Side-chain chemistry at an antibody interface with a Solirubrobacter diguanylate cyclase

A surface that mixes nonpolar side chains with charged groups and exposed backbone poses a double problem: a binder must cover the former while replacing the hydrogen bonds that the latter lose as water is displaced. The target here, a GGDEF-domain diguanylate cyclase from Solirubrobacter, presents such a surface to an antibody Fv. All structures are models, and all effects on binding are predicted from them rather than measured.

Target sequence: MNRRFVLPGPDVGRLLLDRLIAEGVRYGRDFALVRISVPLGTADAIAPLLSACLRDADVIVRWEADELLALLPATDRPGAERAAERLRECVDVKIAVGAAHWVGDTAYDLLARAEPKH

Starting Fv: VH: EVQLVESGPALVKPTQTLTLTCSFSGFSVSDNLIVISWIRQPPGKALEWLALILEYKSLKYITYSSSLKTRLTISKDTSKSQVVLTMTNMDPVDTATYYCARLGEGGEENDYRLDLWGRGTLVTVSS VL: QPVLTQPPSASGTPGQRVTISCSGSSSNFEFLPISWYQQVPGTAPKLLIYGNNKRPSGVPDRFSGSKSATSASLAISGLQSEDEADYYCAALDLSLEVQWVFGGGTKLTVL

Predicted complex (target, then binder):
């Protein structure tokens, strides 16, 4: 049975990111994120495909125009790199990804370090 | 058909703890995003938001009304497809109809809305 | 904390156009999408407008919304007797922690 896929928007994405940062600060938990640049107008069609390539614990949200954000709980830097590579291979359309492992960053700095690369 | 149904006691005594449940029907428990708010409305008065729980796959986020934060606890009962609200130290001023409502999402923008409401349950706190 | 302010009452006669305002107290109001809810007495609120000006399926097109930097408006054209209800504006504010904020409500009377 196919689950109904719901793609949360950027405000929910920021809320979840802030929660991951708070847990990192309080409990020392690792996490990473991946910014995913997609072709114009394709985010809704691509997001379910990308979500299927991620772990059940991982989530994907709409971020900006033609950009998705993947949040990866319990993920170190090598895990973030593997997830980024898996996402690149997951879909037939050309996407650009940038990954970053949280190292005590603010949300702004973490997102900046994950800028997608051509 | 998707529905939310609130349940709980119709009458509580002052100082008691109120426990309310919001039961889902027509939702798949396997949906990847569940966002429920509790809102109350004293008789003849305005709507007042109480708490929000967001569960997206394994991630959870909970917030409370700042004025009531110390009295509220919201949780999801994973075994029963229910969200539970507890409110401690009830007082006659807490007499209200209590609603649960779902965050609607979708589209390209952050068009957050409460697109599905339960019918409400009246809780009277005796004087 | 943002505060959404509505007039406590509004009125009109059948066939007229009525507007209900919602003004914000915080500097982030300009970027805060507004939704509107109709509550017929004795019933639960019902979503009427979201994203400032979008109508969900099943809401008549005589209901419309608009938004400026400091104010949002709900307009009801072709006013009908069944439009007599309370109307609330609301927003999901994410500036500190996630919270829903409701206006105080406007009681619309159809004369």
């Amino acid at each position: 049975m196919n689950r109904r896929f719901v793609l949360p928007g950027p405000d929910v994405g920021r809320l979840l990111l802030d929660r991951l940062i708070a847990e990192g600060v309080r409990y020392g938990r690792d996490f990473a994120l991946v910014r995913i640049s997609v072709p114009l107008g394709t985010a809704d069609a691509i997001a379910p495909l990308l979500s299927a390539c991620l772990r059940d614990a991982d989530v994907i949200v709409r971020w900006e125009a033609d950009e998705l954000l993947a949040l990866l709980p319990a993920t170190d830097r090598p895990g973030a790199e593997r997830a980024a590579e898996r996402l690149r291979e997951c879909v037939d359309v050309k996407i650009a990804v940038g990954a970053a492992h949280w190292v005590g960053d603010t949300a702004y700095d973490l997102l900046a370090r994950a800028e997608p690369k051509h | 058909e998707v529905q939310l149904v609130e349940s709980g006691p119709a009458l509580v005594k002052p100082t008691q703890t109120l426990t309310l449940t919001c039961s889902f029907s027509g939702f798949s428990v396997s949906d990847n995003l569940i966002v429920i708010s509790w809102i109350r409305q004293p008789p003849g008065k305005a709507l007042e938001w109480l708490a929000l729980i967001l569960e997206y796959k394994s991630l959870k986020y909970i917030t409370y009304s700042s004025s009531l934060k110390t009295r509220l606890t919201i949780s999801k009962d994973t075994s029963k497809s229910q969200v539970v609200l507890t409110m401690t130290n009830m007082d006659p001023v807490d007499t209200a109809t209590y609603y649960c409502a779902r965050l609607g999402e979708g589209g390209e923008e952050n068009d957050y809305r409460l697109d599905l409401w339960g019918r409400g349950t009246l809780v009277t706190v005796s004087s | 904390q943002p505060v959404l302010t509505q007039p406590p009452s509004a009125s009109g006669t059948p066939g007229q156009r009525v507007t209900i305002s919602c003004s914000g107290s915080s500097s982030n109001f300009e970027f805060l999408p507004i939704s509107w809810y109709q509550q017929v007495p004795g019933t639960a609120p019902k979503l009427l407008i979201y994203g400032n000006n979008k109508r969900p399926s099943g809401v008549p097109d005589r209901f419309s919304g608009s938004k400026s930097a400091t104010s949002a408006s709900l307009a009801i054209s072709g006013l009908q007797s069944e439009d007599e209800a309370d109307y609330y504006c609301a927003a999901l504010d994410l500036s500190l922690e996630v919270q829903w904020v409701f206006g105080g409500g406007t009681k619309l009377t159809v004369l």

Numbering runs sequentially along each chain rather than following an antibody convention.

1. Our model suggests that heavy-chain Asn110Ser and Asp111Ser together enhance recognition of the target. In CDR-H3, Ser110 keeps the hydrogen bond to target Asp11 but gives up packing against it and Pro10, while position 111, previously unengaged, bonds to Asp11 through its backbone. Removing a carboxylate near this acidic residue plausibly eases repulsion. The pose also shifts: heavy-chain Asn32 loses its bond to the target Val6 backbone, and heavy-chain Tyr56 its contacts with target Leu16 and Ile60. This design becomes the running best.

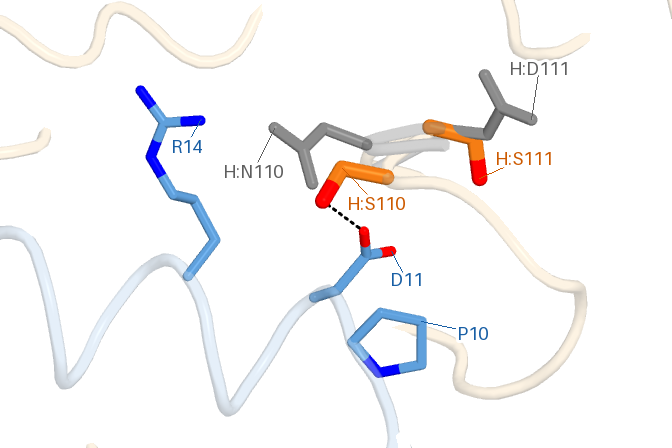
Heavy-chain Asn110Ser and Asp111Ser near target Pro10, Asp11 and Arg14, with the old binder laid onto the new pose (old side chains gray, new orange, target blue). Each close-up shows one of several predicted models, with close polar atoms joined by dashes; a bond that most other predictions lack is treated as absent in the text.

2. With heavy-chain Leu54Phe and Tyr112Gln, the modelled binder appears to bind less tightly than the running best. Phe54 retains target Leu16 but exchanges Leu15 for Val12. Gln112 preserves the backbone bond to target Asp11 but loses the ring's packing against Asp11 and Leu15. Poorer coverage of this helix may explain the decline, and neither substitution is kept.

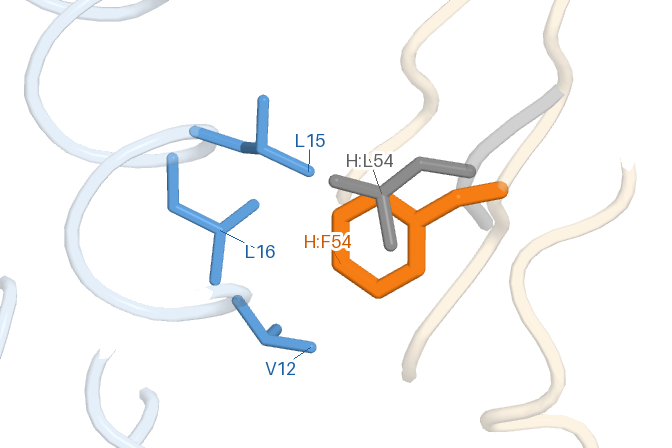
Heavy-chain Leu54Phe beside target Val12, Leu15 and Leu16.

3. The prediction for heavy-chain Ser111Tyr with light-chain Leu92Trp is a setback. Tryptophan rests against target Leu15, which leucine only grazes, but Tyr111 loses the backbone bond to target Asp11. The added nonpolar contact seemingly fails to repay that loss, and the pair is discarded.

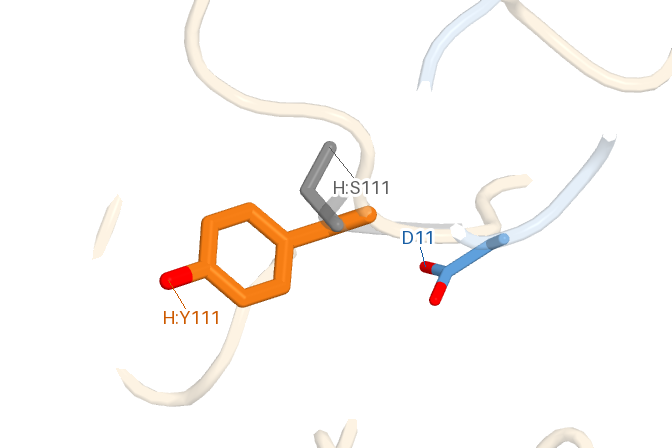
Heavy-chain Ser111Tyr near target Asp11, with the old binder laid onto the new pose.

4. When introduced into the running best, heavy-chain Lys57Arg and Lys60Pro are predicted to impair binding. Arg57 keeps the bond to the target Asp58 backbone and adds one to that of Asp56, while losing the Ser51 bond and Val59 packing. Pro60 loses a marginal contact with target Arg19. Proline may constrain CDR-H2 unfavorably, although the two effects cannot be separated. Both lysines stay.

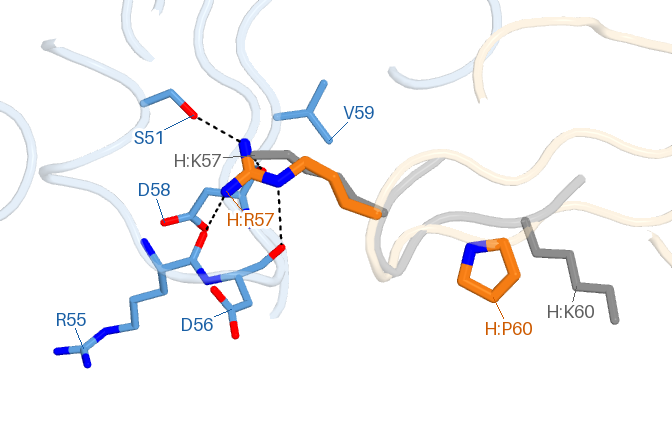
Heavy-chain Lys57Arg and Lys60Pro with target Ser51, Asp56, Asp58 and Val59.

5. In terms of predicted binding, heavy-chain Tyr61Lys and Glu105Leu make the binder far inferior to the running best. No reliable pose emerges, so only the former contacts are informative: Tyr61 lies against target Arg19, and Glu105 bonds to the target Gly9 backbone. Lysine would bring like charges together, and leucine's side chain cannot form hydrogen bonds. Either could be responsible, and both are dropped.

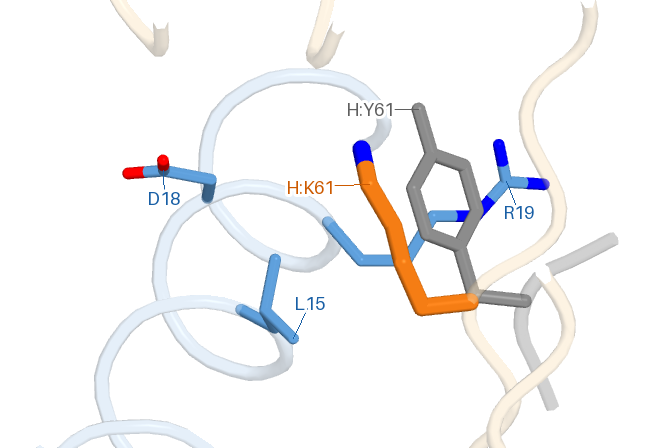
Heavy-chain Tyr61Lys near target Leu15, Asp18 and Arg19.

6. Our model suggests that heavy-chain Leu33Asp and Tyr61Gly severely hinder recognition. The complex cannot be modelled with confidence. In the running best, Leu33 covers target Val6, Pro8 and Val12, a nonpolar patch where burying a carboxylate should be costly, while glycine would remove the ring that meets target Arg19. The design is set aside.

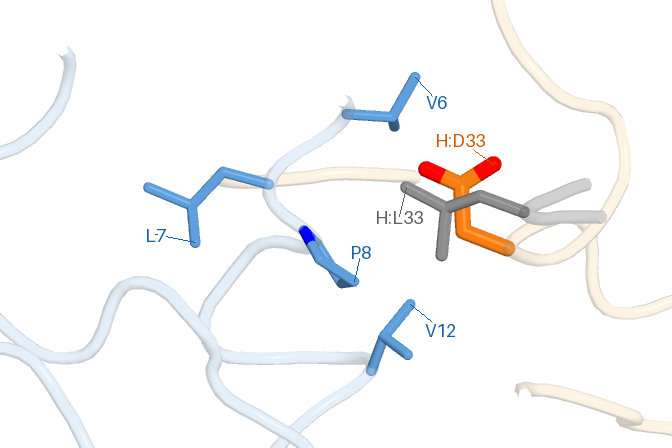
Heavy-chain Leu33Asp beside target Val6, Leu7, Pro8 and Val12.

7. With heavy-chain Val29Leu and Lys57Gln, the binder is predicted to bind about as tightly as before. Leu29 brushes target Arg4 and Val6, where valine has no stable contact. Gln57 trades lysine's bonds to target Ser51 and Asp58, and its Val59 packing, for glancing contacts. Those interactions may therefore be dispensable, unless Leu29 compensates. The running best is unchanged.

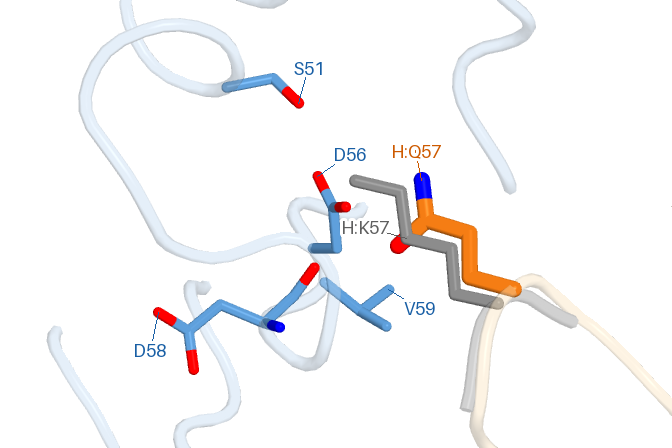
Heavy-chain Lys57Gln with target Ser51, Asp56, Asp58 and Val59.

8. For heavy-chain Val35Ile with Arg113Tyr, the computed result is a setback. Position 35 only skims target Val12 with either side chain, and Tyr113 loses arginine's faint contact with target Asp11. These contacts explain little, though removing a positive charge near Asp11 could matter. Neither substitution is retained.

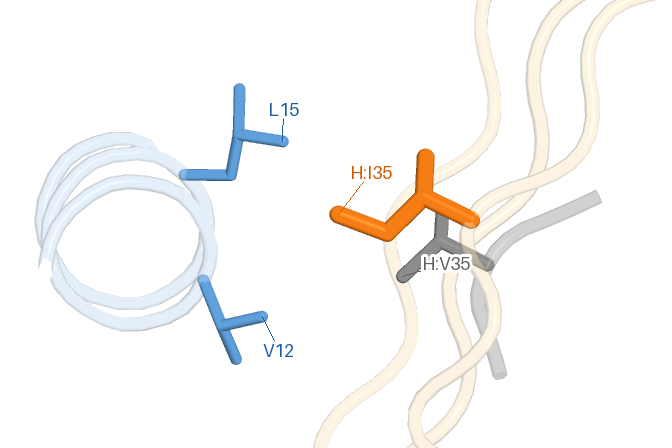
Heavy-chain Val35Ile near target Val12 and Leu15.

9. When introduced together, heavy-chain Ser58Phe and Glu105Gly greatly impair predicted binding. The original residues hydrogen-bond to the target backbone, Ser58 at Ala57 and Glu105 at Gly9. Neither replacement has a polar side chain, and phenylalanine may also crowd its site, but without a trustworthy pose this remains inference. The pair is rejected.

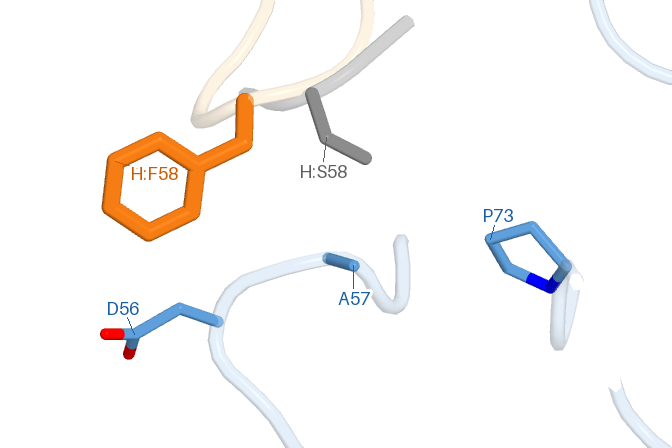
Heavy-chain Ser58Phe beside target Asp56, Ala57 and Pro73.

10. In terms of modelled binding, heavy-chain Asp31Gly and Leu33Phe leave the binder on par with the running best. Phe33 still covers target Pro8 and Val12 but no longer Val6, which the previously unengaged position 31 now lightly touches. Light-chain Leu96 gains a backbone bond to target Arg19. The nonpolar patch seems to tolerate a ring in this context, but the design is not carried forward.

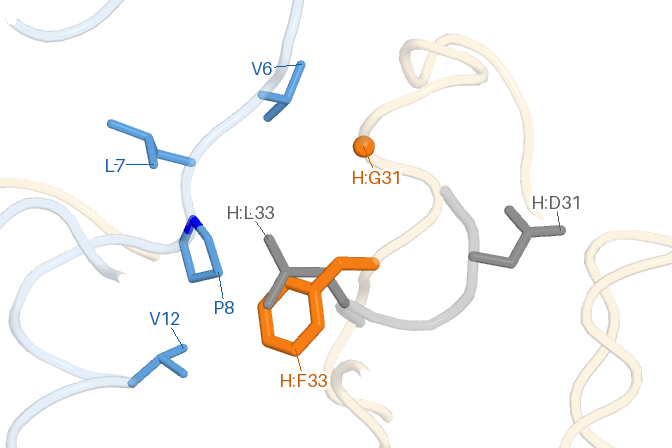
Heavy-chain Leu33Phe and Asp31Gly with target Val6, Leu7, Pro8 and Val12.

11. Our model suggests that heavy-chain Tyr56Asn and Leu103Val strongly hinder recognition. The binder's placement becomes uncertain. Tyr56 had packed against target Pro8 and Val59 and bonded to the Val6 backbone, whereas Leu103 had only grazed target Asp11 and Leu15. Loss of the aromatic ring is thus the likelier cause, though it is not isolated. Both original residues remain.

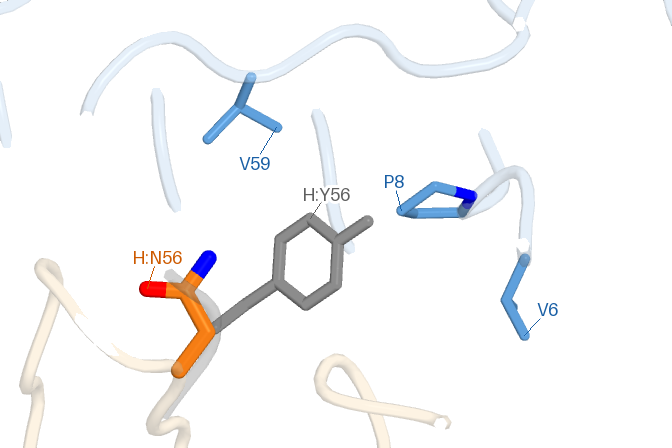
Heavy-chain Tyr56Asn near target Val6, Pro8 and Val59, with the variant laid onto the earlier pose.

12. With heavy-chain Asp31Ser and light-chain Leu94Phe, the modelled binder appears to bind about as tightly as the running best. Position 31 makes no lasting contact in either form. Phe94 turns slight contacts with target Leu15 and Asp18 into packing against both and Arg14. This broader coverage brings no evident benefit, and the pair is not adopted.

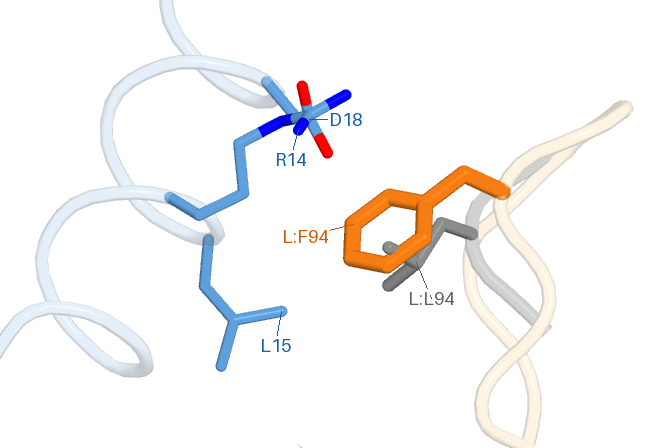
Light-chain Leu94Phe beside target Arg14, Leu15 and Asp18.

13. The prediction for heavy-chain Glu105Trp with Glu109Lys is a large setback. No dependable pose is found. Tryptophan may be too bulky where Glu105 bonds to the target Gly9 backbone, while the charge reversal at 109, on the fringe of target Pro10 and Asp11, could disturb CDR-H3. The running best stands.

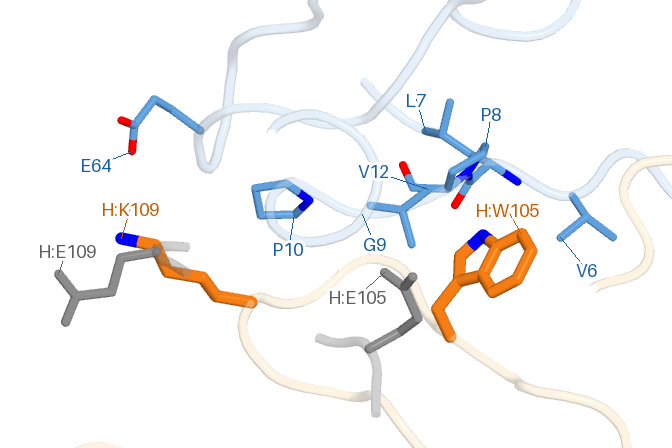
Heavy-chain Glu105Trp and Glu109Lys with target Pro8, Gly9, Pro10 and Glu64.

14. When introduced into the running best, heavy-chain Glu105Gly and Ser111Glu are expected to impair binding. Gly105 loses the bond to target Gly9 and merely brushes Pro10 and Asp11. Glu111 loses the backbone bond to target Asp11, plausibly through charge repulsion. New backbone bonds from heavy-chain Gly107 and Glu108 to target Arg14 apparently do not compensate, and the design is dropped. Since Gly105 permits a pose here, Ser58Phe probably contributes to the larger loss in design 9.

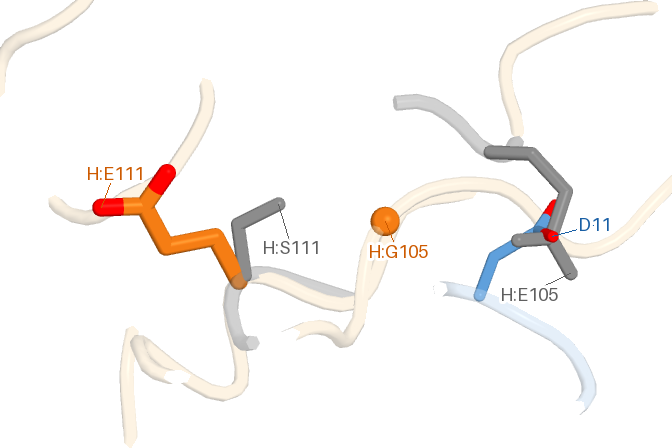
Heavy-chain Glu105Gly and Ser111Glu near target Asp11, with the old binder laid onto the new pose.

15. In terms of predicted binding, heavy-chain Glu105Asn and light-chain Phe31Arg make the binder superior to the running best. Asn105 keeps the bond to the target Gly9 backbone and adds packing against Pro8, while heavy-chain Val29 now meets target Arg4. A short neutral amide plausibly suits this loop. Light-chain position 31 has no persistent target contact before or after, but an indirect contribution cannot be excluded. Both substitutions are carried forward.

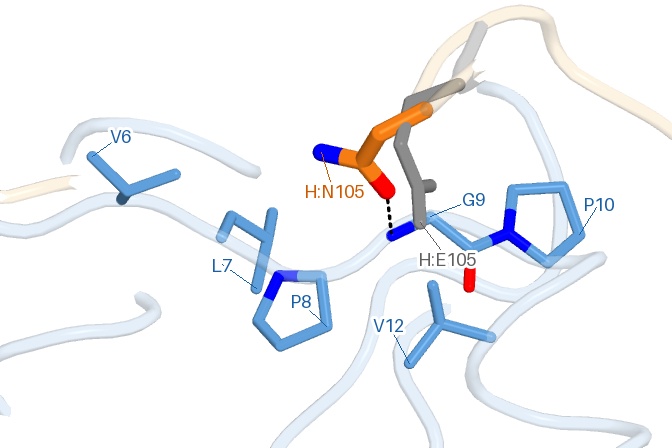
Heavy-chain Glu105Asn beside target Pro8, Gly9 and Pro10.

16. Our model suggests that heavy-chain Leu33Tyr and Tyr56Phe hinder recognition relative to the new running best. Tyr33 still covers target Val6, Pro8 and Val12, and Phe56 still meets Pro8 and Val59. Heavy-chain Leu59 gains contact with target Pro73, while heavy-chain Val29 loses target Arg4. These modest changes do not clearly explain the result, and neither substitution is kept.

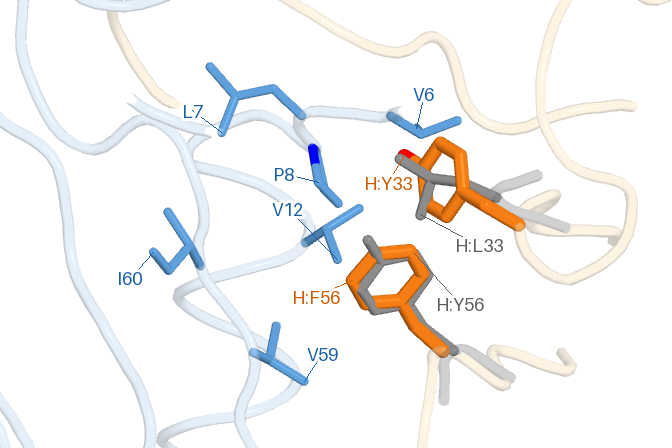
Heavy-chain Leu33Tyr and Tyr56Phe with target Val6, Pro8, Val12 and Val59.

The best design overall is design 15, which carries heavy-chain Glu105Asn, Asn110Ser and Asp111Ser with light-chain Phe31Arg. It is predicted to bind far better than the starting Fv, and its interface is modelled with moderate confidence.

Final Fv: VH: EVQLVESGPALVKPTQTLTLTCSFSGFSVSDNLIVISWIRQPPGKALEWLALILEYKSLKYITYSSSLKTRLTISKDTSKSQVVLTMTNMDPVDTATYYCARLGNGGEESSYRLDLWGRGTLVTVSS VL: QPVLTQPPSASGTPGQRVTISCSGSSSNFERLPISWYQQVPGTAPKLLIYGNNKRPSGVPDRFSGSKSATSASLAISGLQSEDEADYYCAALDLSLEVQWVFGGGTKLTVL

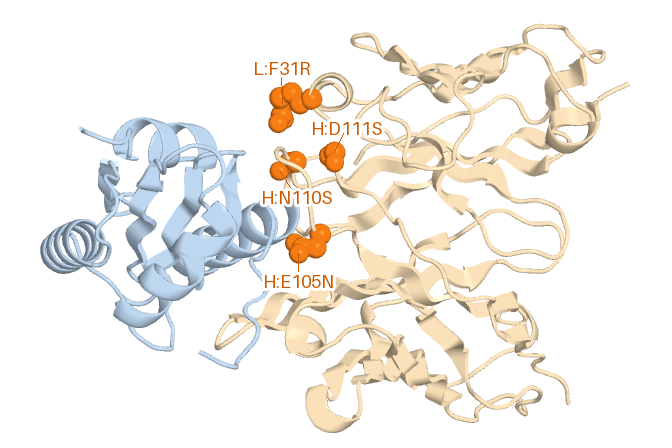
The final complex, with the target pale blue, the binder pale orange and side chains that differ from the start as orange spheres.

The predictions favor a binder that pairs nonpolar coverage with compact polar residues in CDR-H3. Heavy-chain Leu33, Leu54, Tyr56 and Leu59 cover the surface formed by target Val6, Pro8, Val12, Leu15, Leu16 and Val59. Heavy-chain Tyr61 lays its ring against target Leu15 and Arg19, and light-chain Val98 also meets Leu15. Among the polar contacts, heavy-chain Asn105 and Lys57 bond to the target backbone at Gly9 and Asp58, respectively, while heavy-chain Ser110 and the backbones of Ser111 and Tyr112 converge on target Asp11.

On the heavy chain, the predictions disfavor acidic or bulky residues at 111, glycine or large nonpolar residues at 105, a carboxylate at 33, a bulky ring at 58, and loss of the rings at 56, 61 and 112. Larger light-chain aromatics near target Leu15 bring no evident gain. Because every substitution is tested with a partner, these preferences at individual positions remain inferences.